Client: How does a binder grip a patch made mostly of loops and crowded with charged side chains that water already suits well? My target is an FeS cluster biogenesis domain-containing protein from Saccharibacillus, and the binder is a nanobody.

Target sequence: MRIQMDDYTESKIKEKIGDRPGSLRLVYDTINCGCNGVVTLQIADKPWETDVPVESDTFEVWTDRQQEQQFDPVMKLEADRDYPSFKLSSDGAVFSRNLRVTDLRE

Starting nanobody: ELQLVESGGGLVQAGGSLTVSCAASGFDIFYLGMGWSRQAPGKERELVAYIWVDGTAIYEDTVKGRFTISRDNAKNTLYLQMNSLKPEDTAMYYCARGMSPGEPATYWGQGTQVTVSG

Predicted starting complex, target first:
Amino acid sequence: MRIQMDDYTESKIKEKIGDRPGSLRLVYDTINCGCNGVVTLQIADKPWETDVPVESDTFEVWTDRQQEQQFDPVMKLEADRDYPSFKLSSDGAVFSRNLRVTDLRE
Amino acid sequence: ELQLVESGGGLVQAGGSLTVSCAASGFDIFYLGMGWSRQAPGKERELVAYIWVDGTAIYEDTVKGRFTISRDNAKNTLYLQMNSLKPEDTAMYYCARGMSPGEPATYWGQGTQVTVSG
Repeated sequence: MRIQMDDYTESKIKEKIGDRPGSLRLVYDTINCGCNGVVTLQIADKPWETDVPVESDTFEVWTDRQQEQQFDPVMKLEADRDYPSFKLSSDGAVFSRNLRVTDLRE
Repeated sequence: ELQLVESGGGLVQAGGSLTVSCAASGFDIFYLGMGWSRQAPGKERELVAYIWVDGTAIYEDTVKGRFTISRDNAKNTLYLQMNSLKPEDTAMYYCARGMSPGEPATYWGQGTQVTVSG
């Protein structure tokens, strides 16, 4: 599994990481929903024990081992030029038009 | 252009010390984990050490306590300090980025040869 970003999107993610170390987790948050969950990007201090790597040119990226098959082999993350939001997609599908980025670091 | 350049290898006596370096260009090591692997003649490549973005490090059991992985984000350089070297540490040493324990690395440098005699 791989995630692609353009330079602008990378710069927006770097702004959110700031000057503290952080890794990224691309996961479905099922805790607050009796449904399929909401896809989210988390900034974390370290991967969780059930995480598996997602190939990225710029960042350390993880997803959950059981959720990996819910994504496509090549994913794309795009920062919106007008709003503080992200689009997550692949060649064949849009996964989110307003992906949330949540900082879980201490 | 993304590059990893290993250096600092050489011939050293058993019990000696050596530091190998990996200069990275084309990306910033602050944002992703980095690792060192080694390959001895006729053997499979094995993970030696890995450092996550938060600075937490892990080591292969036979080098634990003798080797130290570190990085200098200002110089964009990864290091492996090797102490108490043994002849079985003789190998080509490679750095890699985006690597996690047990997963294939996405980039490999040309390597630097470490030879331990005695």

Consultant: It has to repay the displaced water with close packing and well-placed polar partners. The structures here are computed, so every effect on binding is a prediction rather than a measurement. Numbering runs sequentially along each chain, without an antibody scheme.

Initially, the binder's CDR1 residues Phe30, Tyr31, Leu32 and Gly33 lie against target stretches Lys14 to Pro21 and Thr58 to Glu60. Trp52 and Val53 in CDR2 add contacts, as does CDR3.

Client: Should Val53His go into affinity maturation?

Consultant: No; it is predicted to undermine binding badly. The binder's Val53 fits against target Gly22, Ser23 and Glu60, whereas the histidine variant finds no dependable binding position. A larger, more polar ring may not fit so near that loop. Valine stays.

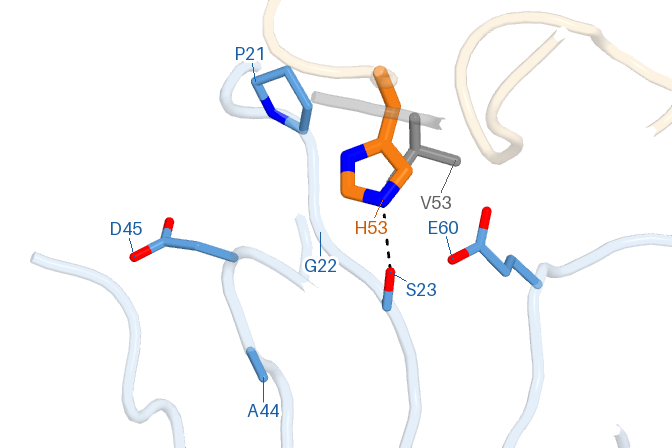
Val53His near target Gly22, Ser23 and Glu60, with the old side chain gray, the new one orange and target residues blue. Here and below, any dashes link polar atoms that lie close in one sampled model; the description keeps to bonds found in a majority of the models.

Client: Frankly, is Val53Thr + Asp54Arg good or bad news for binding?

Consultant: Bad; predicted binding suffers, so neither is kept. The placement becomes uncertain. Threonine puts a hydroxyl where valine packed, while arginine reverses the charge of a CDR2 residue that only grazed target Pro21, Asp45 and Lys46. Either could be responsible.

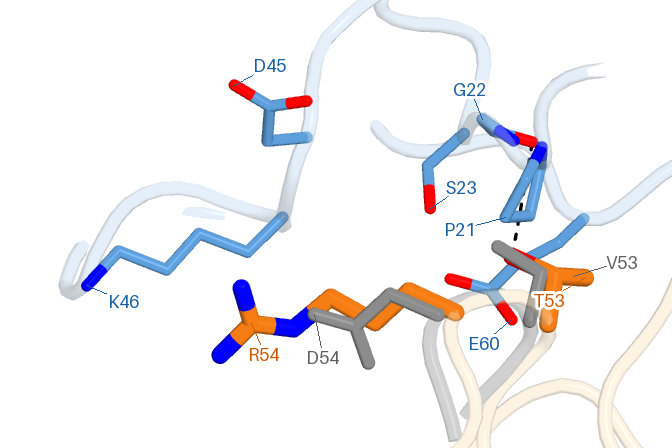
Val53Thr + Asp54Arg beside target Pro21, Gly22, Ser23, Asp45 and Lys46.

Client: Weaker or stronger with Leu32Val + Ser100Asp?

Consultant: Much weaker in the prediction, and both are dropped. Binder Leu32 rested on target Thr58, Phe59 and Glu60, and Ser100 in CDR3 on target Trp62. No convincing complex emerges now. Shorter reach or a charge beside an aromatic ring might be costly, but this round cannot separate them.

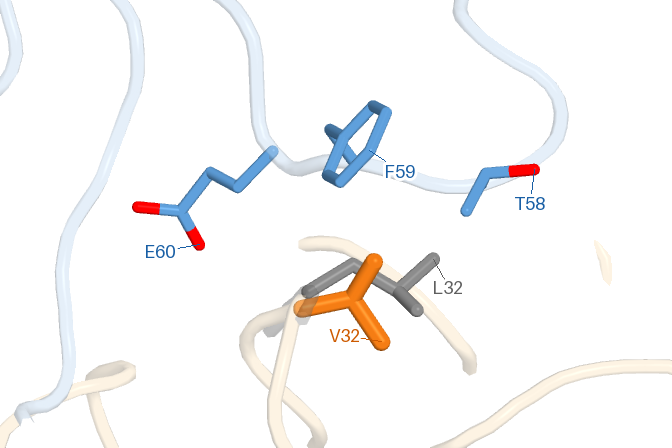
Leu32Val against target Thr58, Phe59 and Glu60.

Client: Is Tyr31Trp worth carrying forward?

Consultant: No; it is expected to weaken binding. Binder Tyr31 nestles against target Lys14 and Ile17, both helical, and Phe59, while its backbone hydrogen-bonds to that of target Glu60. With tryptophan the binder cannot be placed reliably, suggesting that being aromatic is not enough and shape matters.

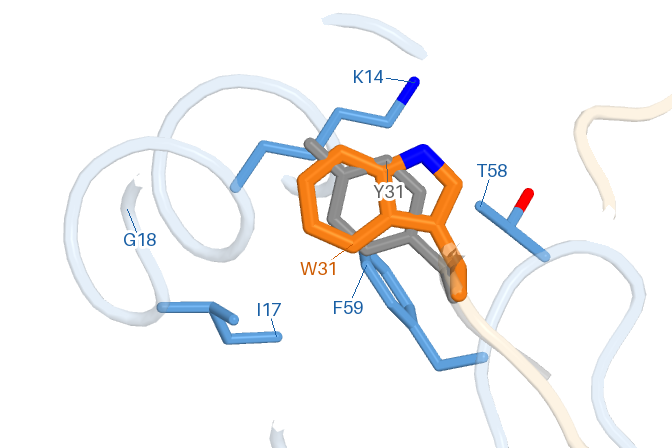
Tyr31Trp among target Lys14, Ile17 and Phe59.

Client: Is Gly33Ser good or bad news?

Consultant: Good; predicted binding rises, making this the best design so far. Serine keeps glycine's backbone hydrogen bond to target Glu60 and adds one from its side chain. A small hydroxyl donor suits a carboxylate, which plausibly outweighs the losses: binder Leu32 leaves Glu60, and binder Arg97 gives up its salt bridge to target Asp57.

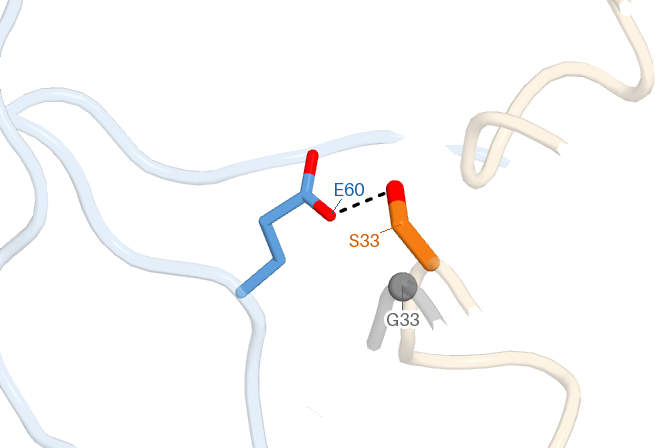
Gly33Ser next to target Glu60.

Client: With Ser33 in place, is Tyr31Thr + Trp52Met + Val53Ile weaker or stronger?

Consultant: Far weaker, as modelled, so all are discarded. Tyr31 loses its ring, as does Trp52, which lay against target Pro47 and Trp62, while isoleucine adds bulk near target Gly22 and Glu60. Lost aromatic surface is a reasonable suspect, though there is no trustworthy arrangement to inspect.

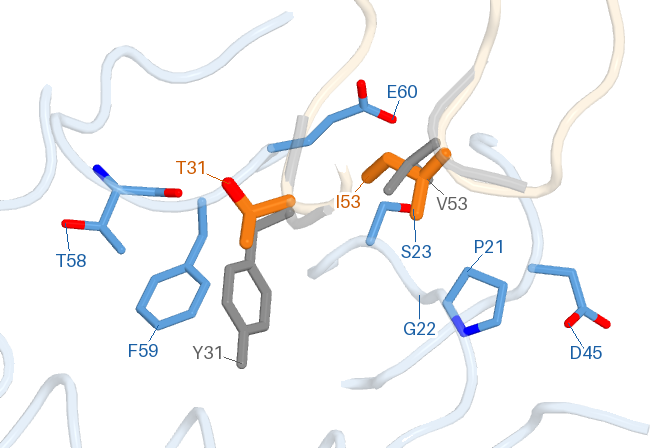
Tyr31Thr + Val53Ile laid onto the earlier design's pose, near target Gly22, Phe59 and Glu60.

Client: Should Tyr31Leu be adopted?

Consultant: No; it is predicted to undermine binding severely, leaving no well-defined complex. Leucine is hydrophobic, but probably lacks the reach and flat face with which tyrosine spans target Lys14, Ile17 and Phe59.

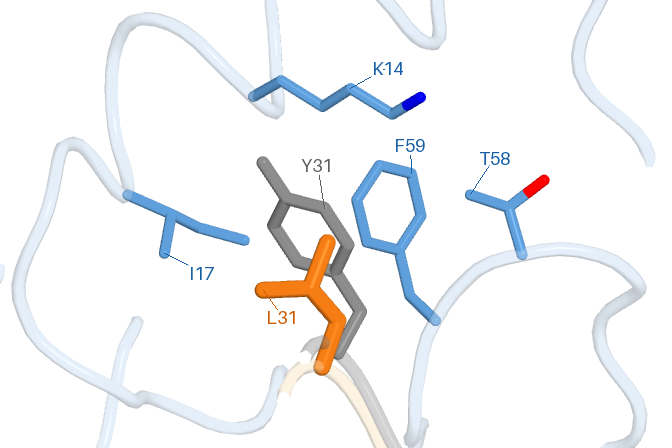
Tyr31Leu overlaid on the earlier design's pose, with target Lys14, Ile17 and Phe59.

Client: What is the news on Trp52Val?

Consultant: Computed binding suffers, and tryptophan stays. Its broad ring covered target Pro47 and Trp62, whereas valine makes no lasting contact, presumably being too short. A new contact between binder Val53 and target Pro21 does not appear to compensate.

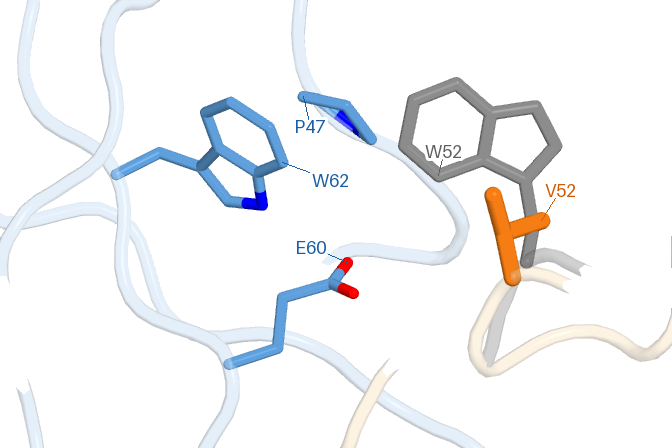
Trp52Val near target Pro47, Glu60 and Trp62.

Client: Weaker or stronger with Leu32Phe + Asp54Asn?

Consultant: Stronger, by prediction, and both join Ser33 in the best design so far. Leu32 was touching only target Phe59; phenylalanine covers Thr58 and Glu60 too. Asn54 settles against target Asp45, which aspartate only brushed, perhaps because like charges no longer repel.

Elsewhere, binder Trp52 trades target Trp62 for Lys46, binder Val53 leaves target Glu60, and binder Arg97 loses its hydrogen bond to the backbone of target Asp57. Neither substitution can take sole credit.

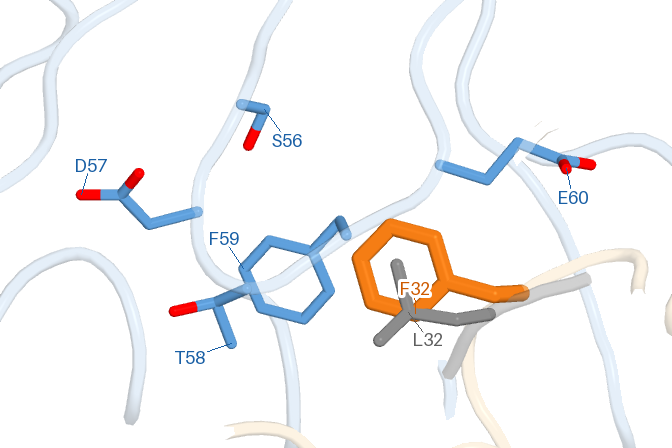
Leu32Phe alongside the target loop from Ser56 to Glu60.

Client: Should Phe32Tyr + Trp52Pro go into the design?

Consultant: No; modelled binding falls sharply. Tyr32 keeps the ring's packing and adds hydrogen bonds to the target backbone from Ser56 to Phe59. Binder Asn54 also gains contact with target Pro21 and a hydrogen bond to Asp45. But Pro52 abandons target Lys46 and Pro47, and binder Phe30 loses target Arg20.

Removing tryptophan is the likelier culprit, given the valine result, although tyrosine is not tested alone. Extra hydrogen bonds do not guarantee a better design.

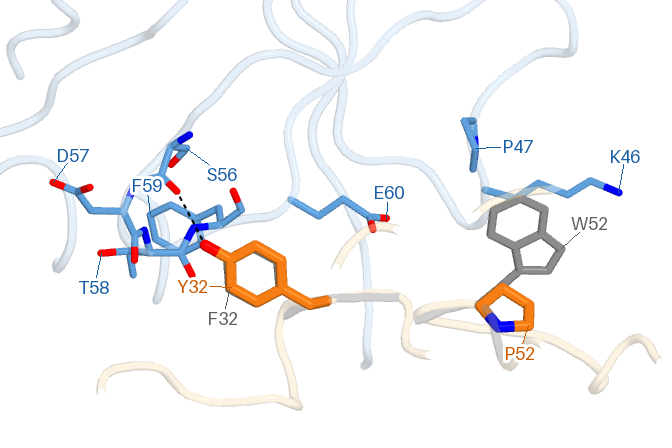
Phe32Tyr + Trp52Pro with target Lys46, Pro47 and Ser56 through Glu60.

Client: Is Ser100Thr good or bad news?

Consultant: Neutral; predicted binding is about the same, so serine remains for now. Threonine's extra methyl group may explain why it rests on target Trp62, which serine hardly reaches, but that contact brings no evident benefit.

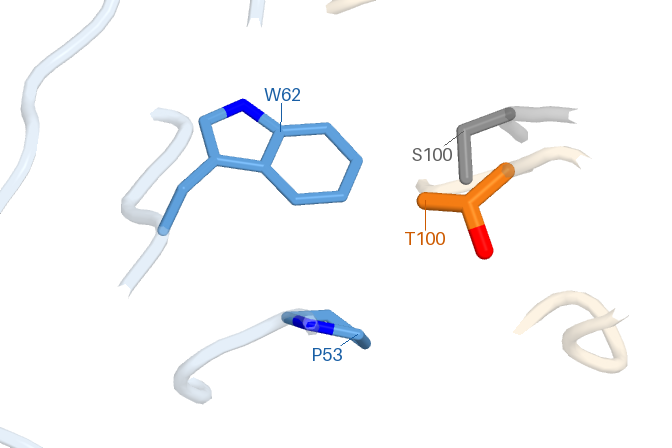
Ser100Thr near target Pro53 and Trp62.

Client: Does Tyr31Ile + Phe32Asn + Asn54Tyr come out weaker or stronger?

Consultant: Much weaker in the prediction, and none is retained. The round strips out rings facing the target helix and Thr58 to Glu60, and puts a bulky one by target Asp45. Lost CDR1 packing could explain it, but the variant's position is too uncertain to assign contacts.

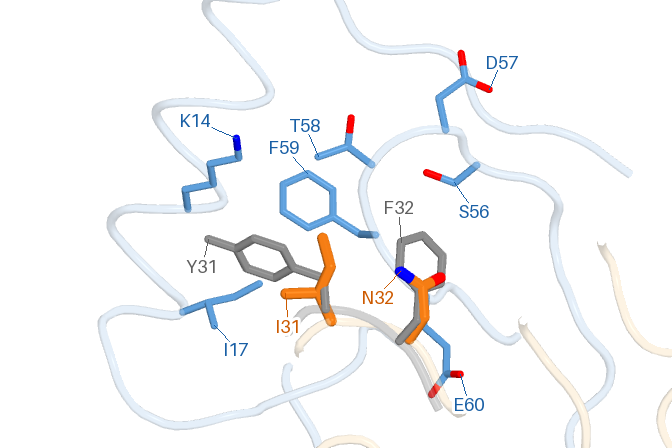
Tyr31Ile + Phe32Asn superimposed on the earlier design's pose, with target Lys14, Ile17 and Ser56 through Glu60.

Client: Does Phe30Ile + Phe32Trp + Arg97Gly belong in the design?

Consultant: No; it is expected to undermine binding greatly. Binder Phe30 stretched across target Asp19, Arg20 and Pro21, while isoleucine reaches only Pro21. Trp32 preserves the packing and hydrogen-bonds to the backbone of target Thr58. Gly97 loses arginine's faint contact with target Ser56 and Asp57. Reduced coverage at position 30 or a looser CDR3 might be responsible.

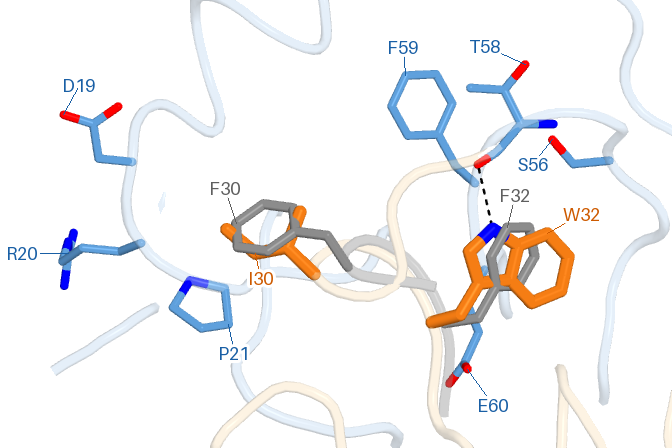
Phe30Ile + Phe32Trp beside target Asp19 to Pro21 and Thr58 to Glu60.

Client: What is the news on Thr56Asp + Ser100Thr + Ala105Gly?

Consultant: Good; computed binding rises, and all enter the best design so far. In CDR2, Thr56 had no stable partner, whereas Asp56 forms a salt bridge with target Lys46. In CDR3, Thr100 has no steady contact, Gly105 now skims target Glu55, and Glu103 leaves target Pro53. The charge pair is the most obvious explanation, since Ser100Thr alone looked neutral, but it is not isolated.

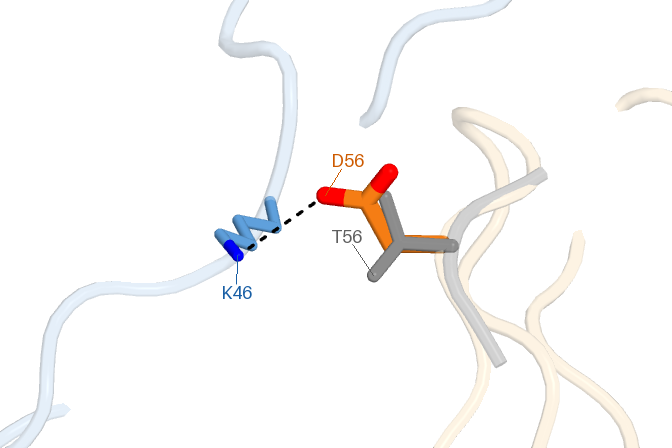
Thr56Asp beside target Lys46.

Client: Weaker or stronger with Tyr31Val + Asp56Asn + Tyr107Pro?

Consultant: Far weaker, as modelled, so none is kept. Val31 retains only target Phe59, losing the helix contacts and the backbone bond to Glu60. Neutral Asn56 loses the salt bridge, and Pro107 in CDR3 loses a glancing contact with target Glu55. The whole binder shifts: its Pro101 meets target Pro47, but its Phe30 leaves Asp19 and Pro21, and its Phe32 leaves Thr58. Several losses probably combine.

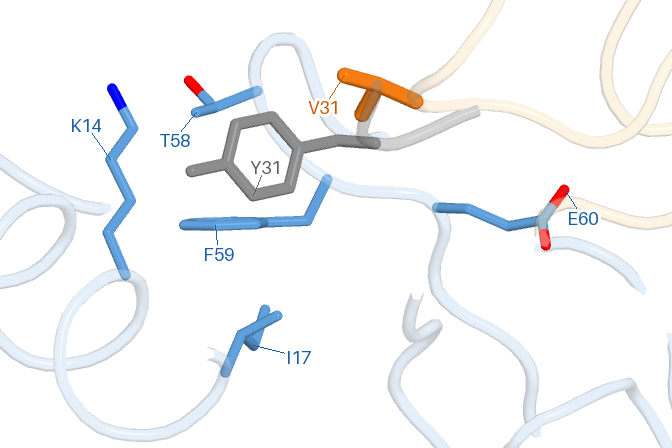
Tyr31Val near target Lys14, Ile17, Phe59 and Glu60.

Client: Should Tyr31Asp be carried forward?

Consultant: No; predicted binding drops steeply, with no credible docked arrangement. Aspartate might seem a partner for target Lys14, but it removes the ring and brings a charge toward nonpolar Ile17 and Phe59. A nearby lysine apparently does not make a spot suitable for an acid.

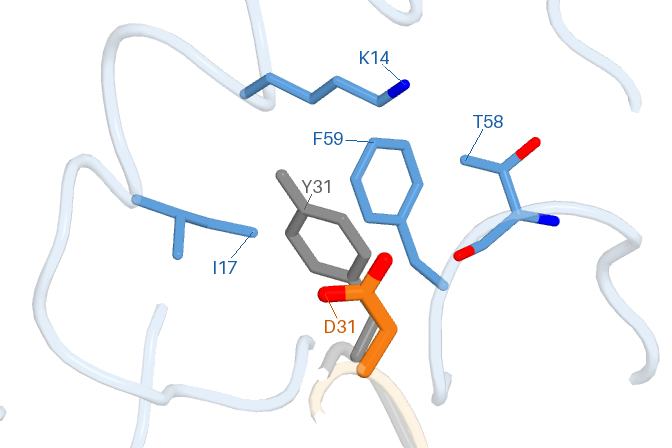
Tyr31Asp laid onto the earlier design's pose, with target Lys14, Ile17 and Phe59.

Client: Which design is best overall?

Consultant: The one with Leu32Phe + Gly33Ser + Asp54Asn + Thr56Asp + Ser100Thr + Ala105Gly. It is predicted to bind far better than the start, with a confidently modelled interface.

Final nanobody: ELQLVESGGGLVQAGGSLTVSCAASGFDIFYFSMGWSRQAPGKERELVAYIWVNGDAIYEDTVKGRFTISRDNAKNTLYLQMNSLKPEDTAMYYCARGMTPGEPGTYWGQGTQVTVSG

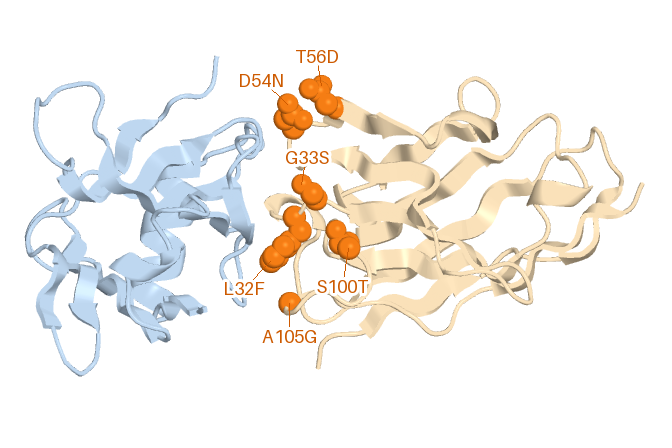
The whole final complex, with the target pale blue, the binder pale orange and side chains that differ from the start as orange spheres.

Client: So what does this target want from a binder?

Consultant: The predictions favor aromatic packing from CDR1 and CDR2, supported by short polar side chains. In CDR1, that means Phe30 across target Asp19 to Pro21, Tyr31 against Lys14, Ile17 and Phe59, Phe32 along Thr58 to Glu60, and Ser33 hydrogen-bonding to Glu60.

In CDR2, they favor broad Trp52 on target Lys46 and Pro47, compact Val53 by Gly22 and Ser23, neutral Asn54 beside Asp45, and acidic Asp56 opposite Lys46. Among the gains, only Ser33 is established alone; Phe32, Asn54 and Asp56 arrive in combinations. CDR3 offers little steady contact.

They argue against replacing Tyr31, even with another large or hydrophobic residue, shrinking Trp52, or putting histidine at position 53. New polar contacts look most useful when the aromatic packing stays intact.